# Reshaping a minibinder for a Profftella thioredoxin domain protein

The starting design is an 83-residue minibinder that rests three strands, a long loop and its second helix against a thioredoxin domain protein from Profftella. All structures and binding changes here are computed, not measured.

Target: MTFLKLNKNNKNNLKLAILQKKWIIACLCARWCDNCRKYKINFFKLSQRYLKYYFVWIDIEDQYHIIGDFDINNFPTLLIQYGNKVLFFGEVESKISLTEFIFNNIYQKNKELNSNFLLEKENKFWQKNIELSFRLNKNYL

Starting binder: MTIEEKRRIAEAVAARLRELGYRVEILGVPPEPSESGEVPMAYAILPGGFAYPVKGVMRTPDEAFDQILEKVRRREEQMRRLQ

Predicted starting complex, target first:
């Protein structure tokens, strides 16, 4: 399966995909956001065209514990990982072509740079605090 | 706005961010206009591989820089609150 709507029952599927060093294309959105509704449809269509990526939909209203104290001001917000390495975390437009442009360019650059794509050792704290497997392992209590 | 004009703005913004001490890479400049019209697409990888797409109607490097810097500083403040 190349698409997952994150919930309490399938968190381990996402953890496994990260451990297997899959490419993770995650979108964080809210149900109240008009931009997110159109984006979700097109995000799902992308997942059917790009079978090598693991597409993840994260509804922040349902998954507020994963977001925790992390304040996201605008939706949609895109998070791209290769395995447990965060390569992109930022706001995108509701037009899906920007998202497609971003993950294809990041994929290409990561291949050329051999996974040291602007990796900053001094920023390990930031990587750890945004990274999905870390967020999934945080105690809900 | 042409792709070349977008690229020039993205490069100017990246240069100014680097003068402030940020590490910046331009991921690319999409050829299509954004939903908000003419938008330079500048990506700053700060920190730990972040990239920030530029949104809004911007016609000058100064407008693009101001918008991106606001987003970068907001993200830095957020990360400080986490630790």

From the binder's strands, Leu27 and Ala51 meet target Phe88, Phe50 lies against target Phe89 and Trp126, and Glu25 forms a salt bridge with target Lys109. The loop reaches target Phe101, while Met79 on the helix covers target Phe125 and Trp126.

## Candidate 1: L27D/R81L

The prediction for L27D/R81L is a large loss of affinity. Leu27, on the binder's first strand, sits against target Phe88 and Ile106, where burying an aspartate would probably be costly. Binder Arg81 only grazes target Asp71. The variant cannot be placed reliably, and neither substitution is tested alone.

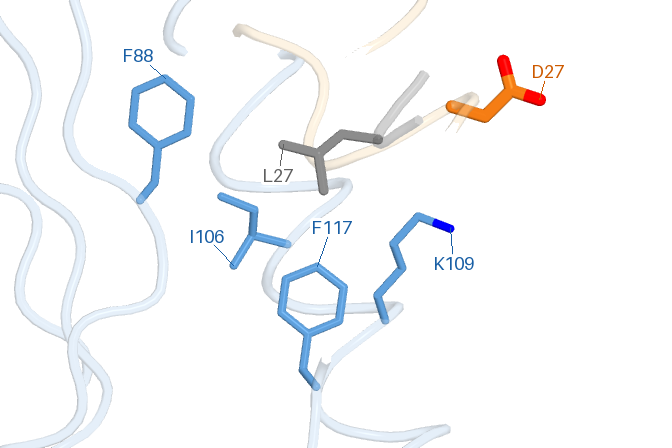
L27D laid onto the earlier pose near target Phe88 and Ile106, with the old side chain gray, the new one orange and target residues blue. In every panel, a dashed line is a polar contact in that particular model; the text goes by what most predictions agree on, which may be fewer bonds.

## Candidate 2: Y43F/I45N

Modeling suggests that with Y43F/I45N the binder roughly retains its affinity. On its second strand, position 43 loses target Leu98, and position 45 goes from covering target Phe117 and Leu118 to brushing the latter. A new hydrogen bond from binder Arg75 to the backbone of target Phe89 may compensate. The starting design stays.

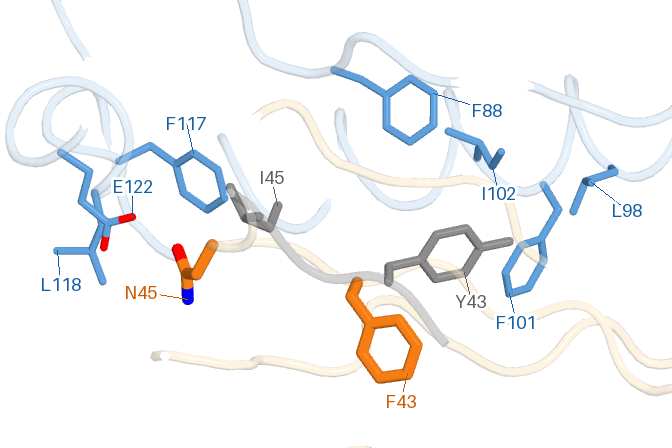
Y43F and I45N with target Leu98, Phe117 and Leu118.

## Candidate 3: E25R/I26V

Next to the best design so far, E25R/I26V is predicted to bind worse. Arginine puts a positive charge where binder Glu25 pairs with target Lys109, plausibly turning attraction into repulsion. Binder Ile26 has little contact to lose. With no dependable placement, the explanation is tentative.

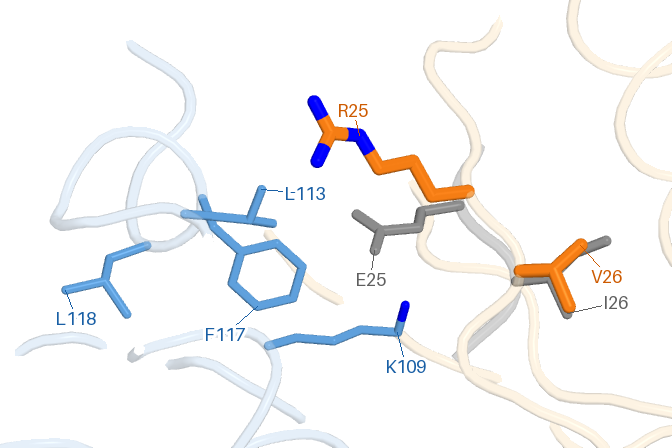
E25R and I26V with target Lys109 and Phe117.

## Candidate 4: E25K/L27N/R81E

Consider E25K/L27N/R81E, which is expected to weaken binding greatly. The first strand gives up both its acidic partner for target Lys109 and its hydrophobic cover for target Phe88, while the helix gains an acid near target Asp71. Any of these could hurt, but the new contacts are uncertain.

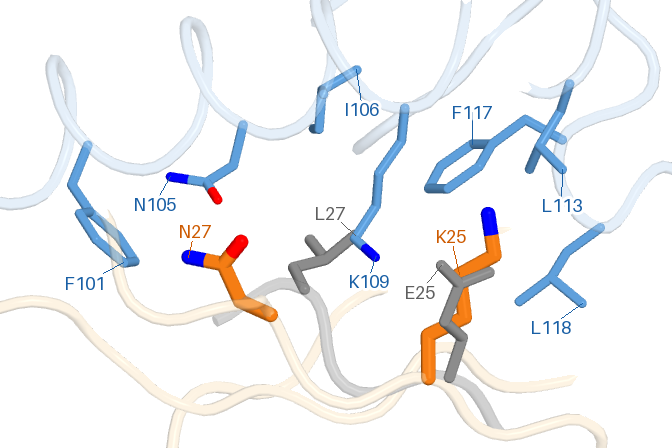
E25K and L27N laid onto the earlier pose near target Ile106, Lys109 and Phe117.

## Candidate 5: G28V/P40V/M79R

The computed affinity of G28V/P40V/M79R comes out far ahead. Binder Arg79 keeps methionine's contacts with target Phe125 and Trp126 and adds a salt bridge to target Glu122: arginine offers both a long stem and a charged tip. The new valines touch the target only lightly, but the whole binder shifts, bringing its Val29 onto target Leu98 and Phe101. Credit cannot be divided, and all three substitutions carry forward.

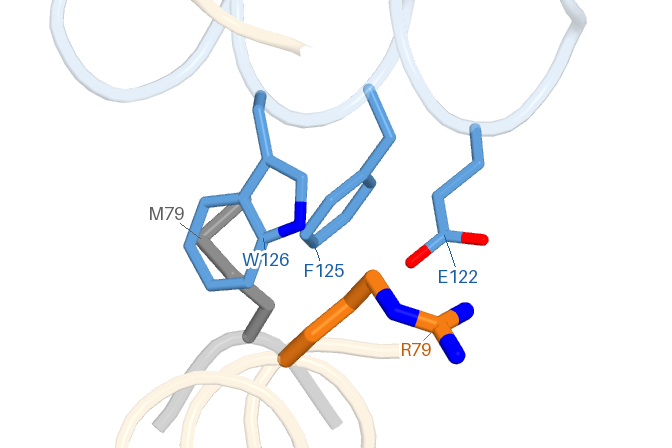
M79R with target Glu122, Phe125 and Trp126, the old binder laid onto the new pose.

## Candidate 6: P33I/V39P

The prediction for P33I/V39P is a gain in affinity. In the binder's loop, Pro33 has no lasting contact, whereas Ile33 nestles against target Leu98 and Phe101 and makes a backbone hydrogen bond to target Ser97. Covering that hydrophobic patch may explain the gain, though binder Pro39, skimming target Glu93, could help shape the loop. Both are kept.

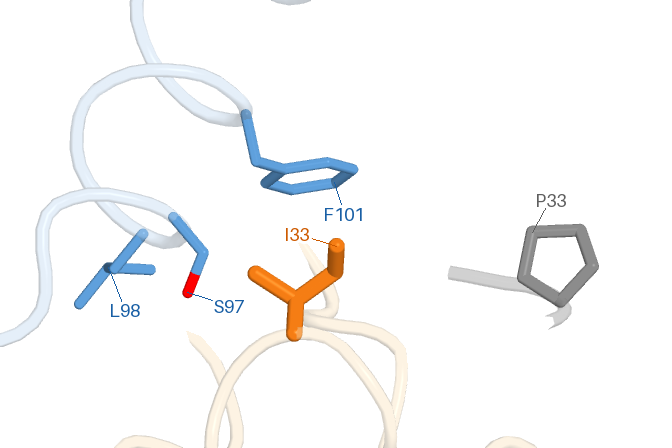
P33I with target Ser97, Leu98 and Phe101, the old binder laid onto the new pose.

## Candidate 7: I26V/G49I

Modeling suggests that I26V/G49I costs much of the affinity. Gly49, on the binder's third strand, shares a backbone hydrogen bond with target Phe89. Isoleucine touches that residue but loses the bond, so its branched bulk may disrupt strand pairing. Binder position 26 loses its faint contact with target Lys109, and binder Val40 leaves target Glu93 and Leu98.

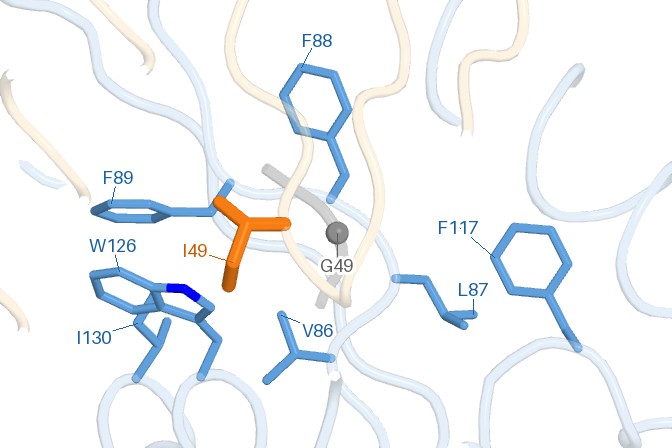
G49I with target Phe88, Phe89 and Trp126.

## Candidate 8: S36G/L82R

Against the best design so far, S36G/L82R is predicted to bind better. Near the helix's end, binder Leu82 leans on target Phe125. Arginine instead engages target Asp69 through a salt bridge and a hydrogen bond to its backbone, despite nearby target Arg135. Binder position 36 has no stable contact either way, though glycine could loosen the loop. Both substitutions carry forward.

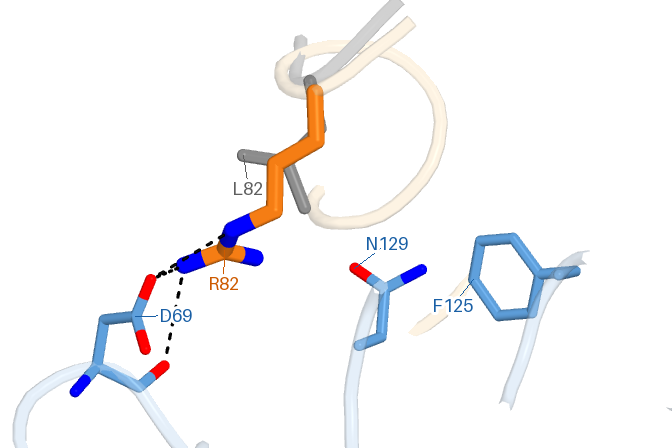
L82R with target Asp69 and Phe125.

## Candidate 9: V29F/F50Y/A51Q

Consider V29F/F50Y/A51Q, which sharply worsens modeled binding. Binder Phe50 fits among target Phe89, Trp126 and Ile130. Tyrosine leaves the latter two and hydrogen-bonds to target Thr77 and Glu91. Binder Phe29 adds target Phe101, and binder Gln51 adds a backbone bond to target Glu91. The pose shifts, however, and these gains apparently cannot replace the earlier hydrophobic fit.

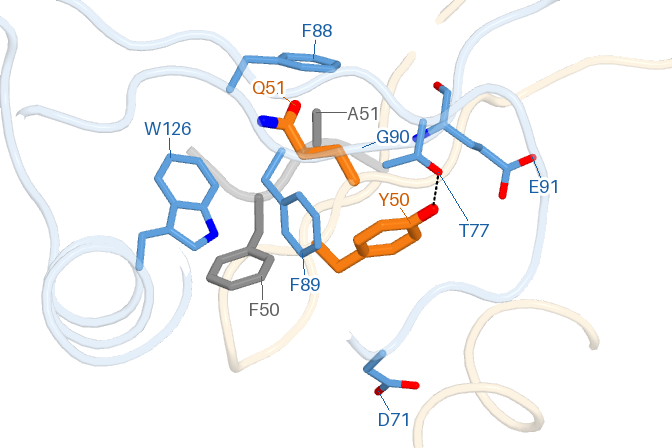
F50Y and A51Q with target Thr77, Phe89, Glu91 and Trp126.

## Candidate 10: I26E/A51T

The predicted affinity of I26E/A51T falls far behind. Binder Glu26 gains a salt bridge to target Lys109, but binder position 51 switches its backbone partner from target Phe89 to Leu87. Binder Leu27 also loses target Phe101, Ile102 and Asn105. The altered strand pairing may outweigh the new charge pair.

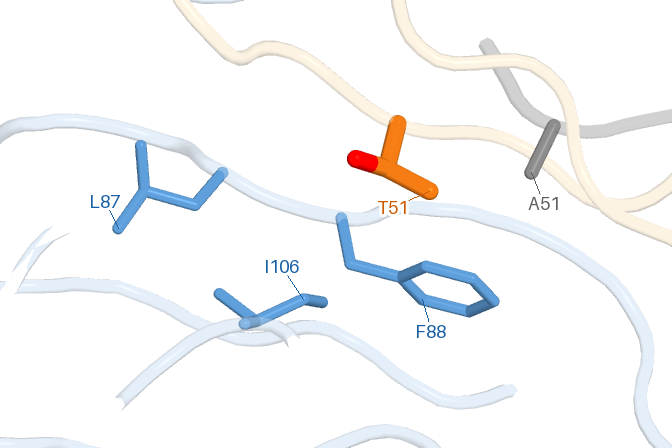
A51T with target Leu87, Phe88 and Ile106, the old binder laid onto the new pose.

## Candidate 11: L46W/R79L

For L46W/R79L, the prediction is a steep drop in affinity. Binder Leu46 only skims target Leu118, and tryptophan may be too bulky for that second-strand site. Binder Arg79, by now resting just on target Phe125, loses its charge. No trustworthy arrangement emerges to separate these effects.

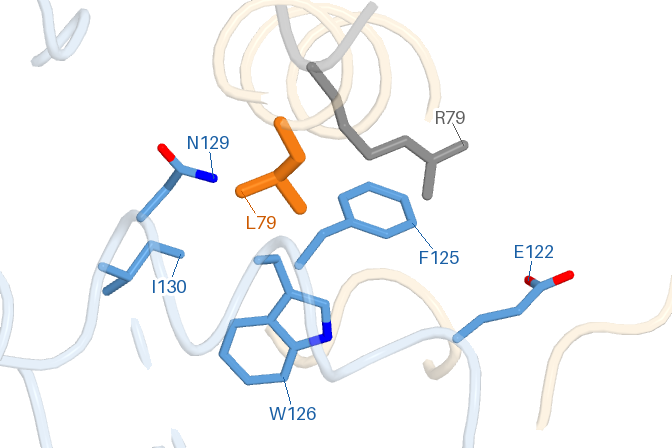
R79L with target Glu122, Phe125 and Trp126.

## Candidate 12: R74K/R82E

Modeling suggests that R74K/R82E leaves affinity about the same. Binder position 74 loses only glancing contacts, but position 82 trades its bonds to target Asp69 for an acid facing an acid. The contacts do not explain this tolerance, which cautions against crediting candidate 8 to its salt bridge. Neither substitution is kept.

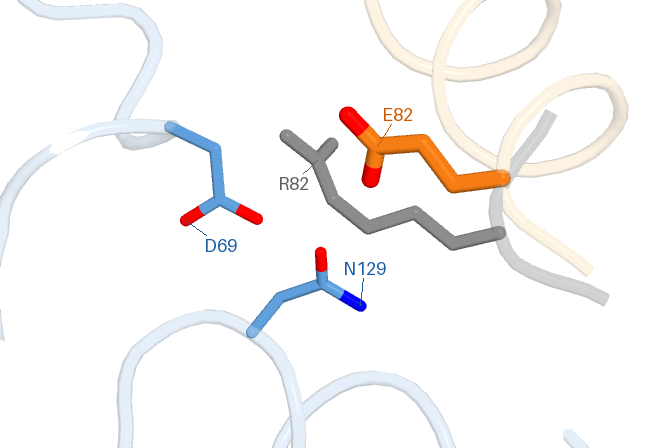
R82E with target Asp69 and Asn129.

## Candidate 13: P53F/K71L/R79L

Next to the best design so far, P53F/K71L/R79L is predicted to bind far worse. Binder Leu79 reaches target Trp126 as well as Phe125, but the pose moves and the hold on target Glu91 loosens. Binder Phe53 merely brushes it where proline sat snugly, Leu71 misses it, and Lys55 loses its salt bridge. Those losses may contribute.

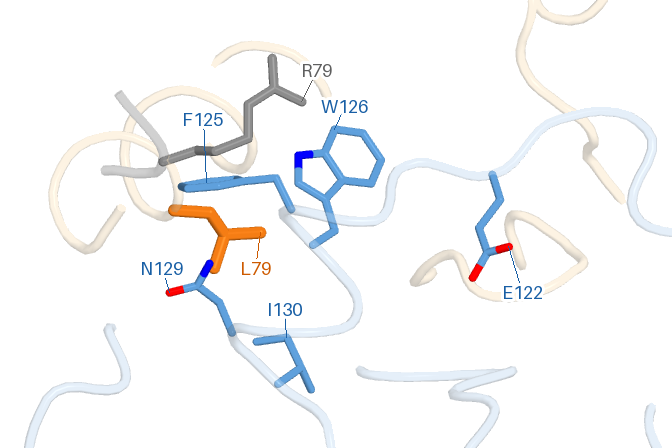
R79L with target Phe125, Trp126 and Ile130.

## Candidate 14: E25N/R75F

Consider E25N/R75F, which is expected to reduce binding substantially. Binder Asn25, shorter than glutamate and neutral, loses target Lys109 and Phe117. On the helix, binder Phe75 keeps target Trp126 but lacks arginine's contact with target Phe89. Either loss could matter.

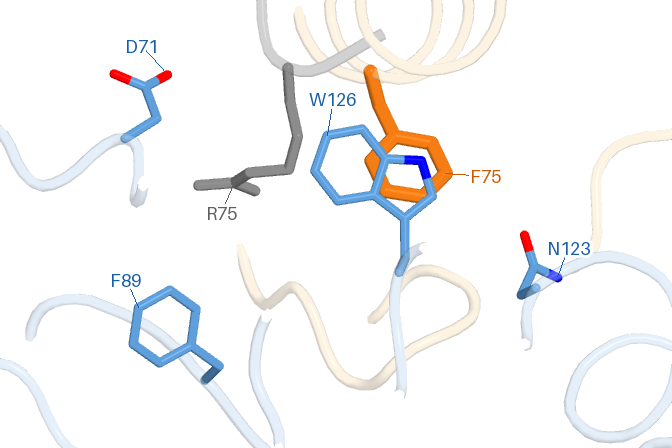
R75F with target Phe89 and Trp126.

## Candidate 15: E25M/I45Y/R82K

The computed affinity of E25M/I45Y/R82K comes out far behind. Binder Met25 meets target Phe88 instead of Lys109 and Phe117, binder Tyr45 reaches target Trp126, and binder Lys82 pairs with target Asp71 instead of Asp69. In the shifted pose, binder Gly49 loses its backbone bond and Phe50 loses target Trp126, suggesting that the new contacts displace better ones.

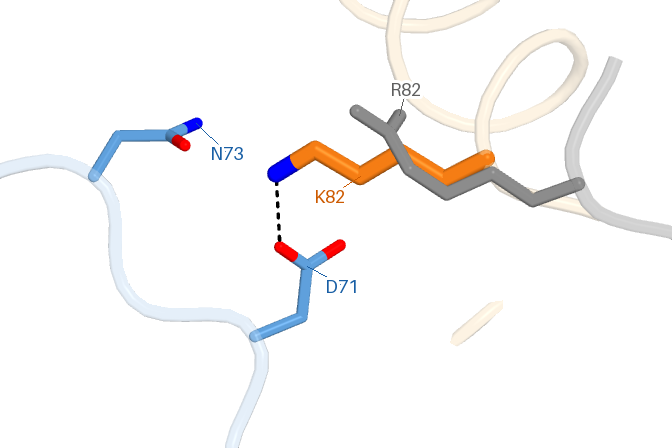
R82K with target Asp71 and Asn73, the old binder laid onto the new pose.

## Candidate 16: G49A/F50V/R74L

The prediction for G49A/F50V/R74L is much lower affinity. Binder Ala49 loses the backbone bond to target Phe89, and binder Val50 seems too short to reach target Trp126 and Ile130. Binder Leu74 makes no lasting contact, and Arg82 loses its salt bridge. The weakened third strand is the likeliest cause.

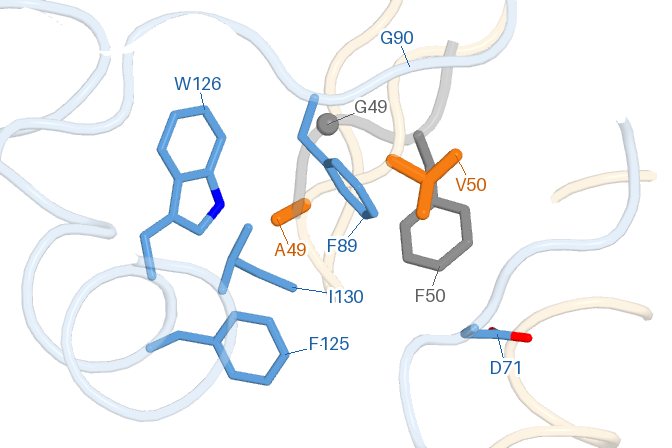
G49A and F50V with target Phe89, Trp126 and Ile130, the old binder laid onto the new pose.

## What this target wants

Candidate 8 is the best design overall, carrying G28V/P33I/S36G/V39P/P40V/M79R/L82R. Its interface is confidently modeled, and it is predicted to bind far better than the start.

Final binder: MTIEEKRRIAEAVAARLRELGYRVEILVVPPEISEGGEPVMAYAILPGGFAYPVKGVMRTPDEAFDQILEKVRRREEQRRRRQ

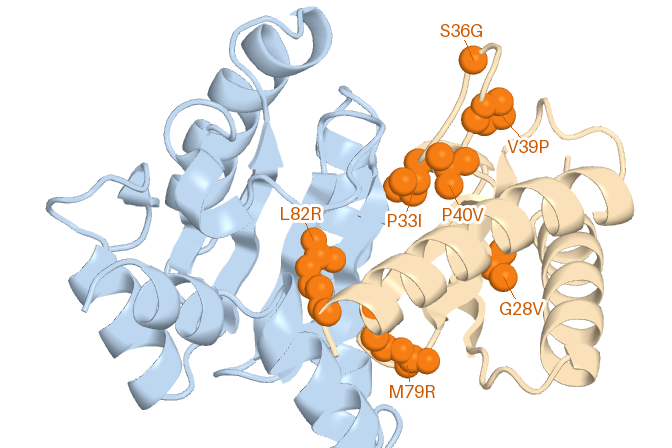
The final complex, with the target pale blue, the binder pale orange and changed side chains as orange spheres.

The predictions favor a binder strand paired with the backbone of target Phe89, with small Gly49 and Ala51 flanking a Phe50 that reaches target Trp126 and Ile130. They also favor hydrophobic binder residues at 27, 29, 33 and 40 over the target helix bearing Leu98 and Phe101. Around this core, they prefer an acid at binder position 25 for target Lys109, binder Lys55 beside target Glu91, and arginine at binder position 79 against target Phe125. Charge at binder position 82 appears less decisive.

Because substitutions come in groups, these preferences are inferences. The predictions argue against removing the binder's acid at 25, making 27 polar, enlarging 49 or 51, shrinking 50, or adding contacts at the expense of the strand pairing.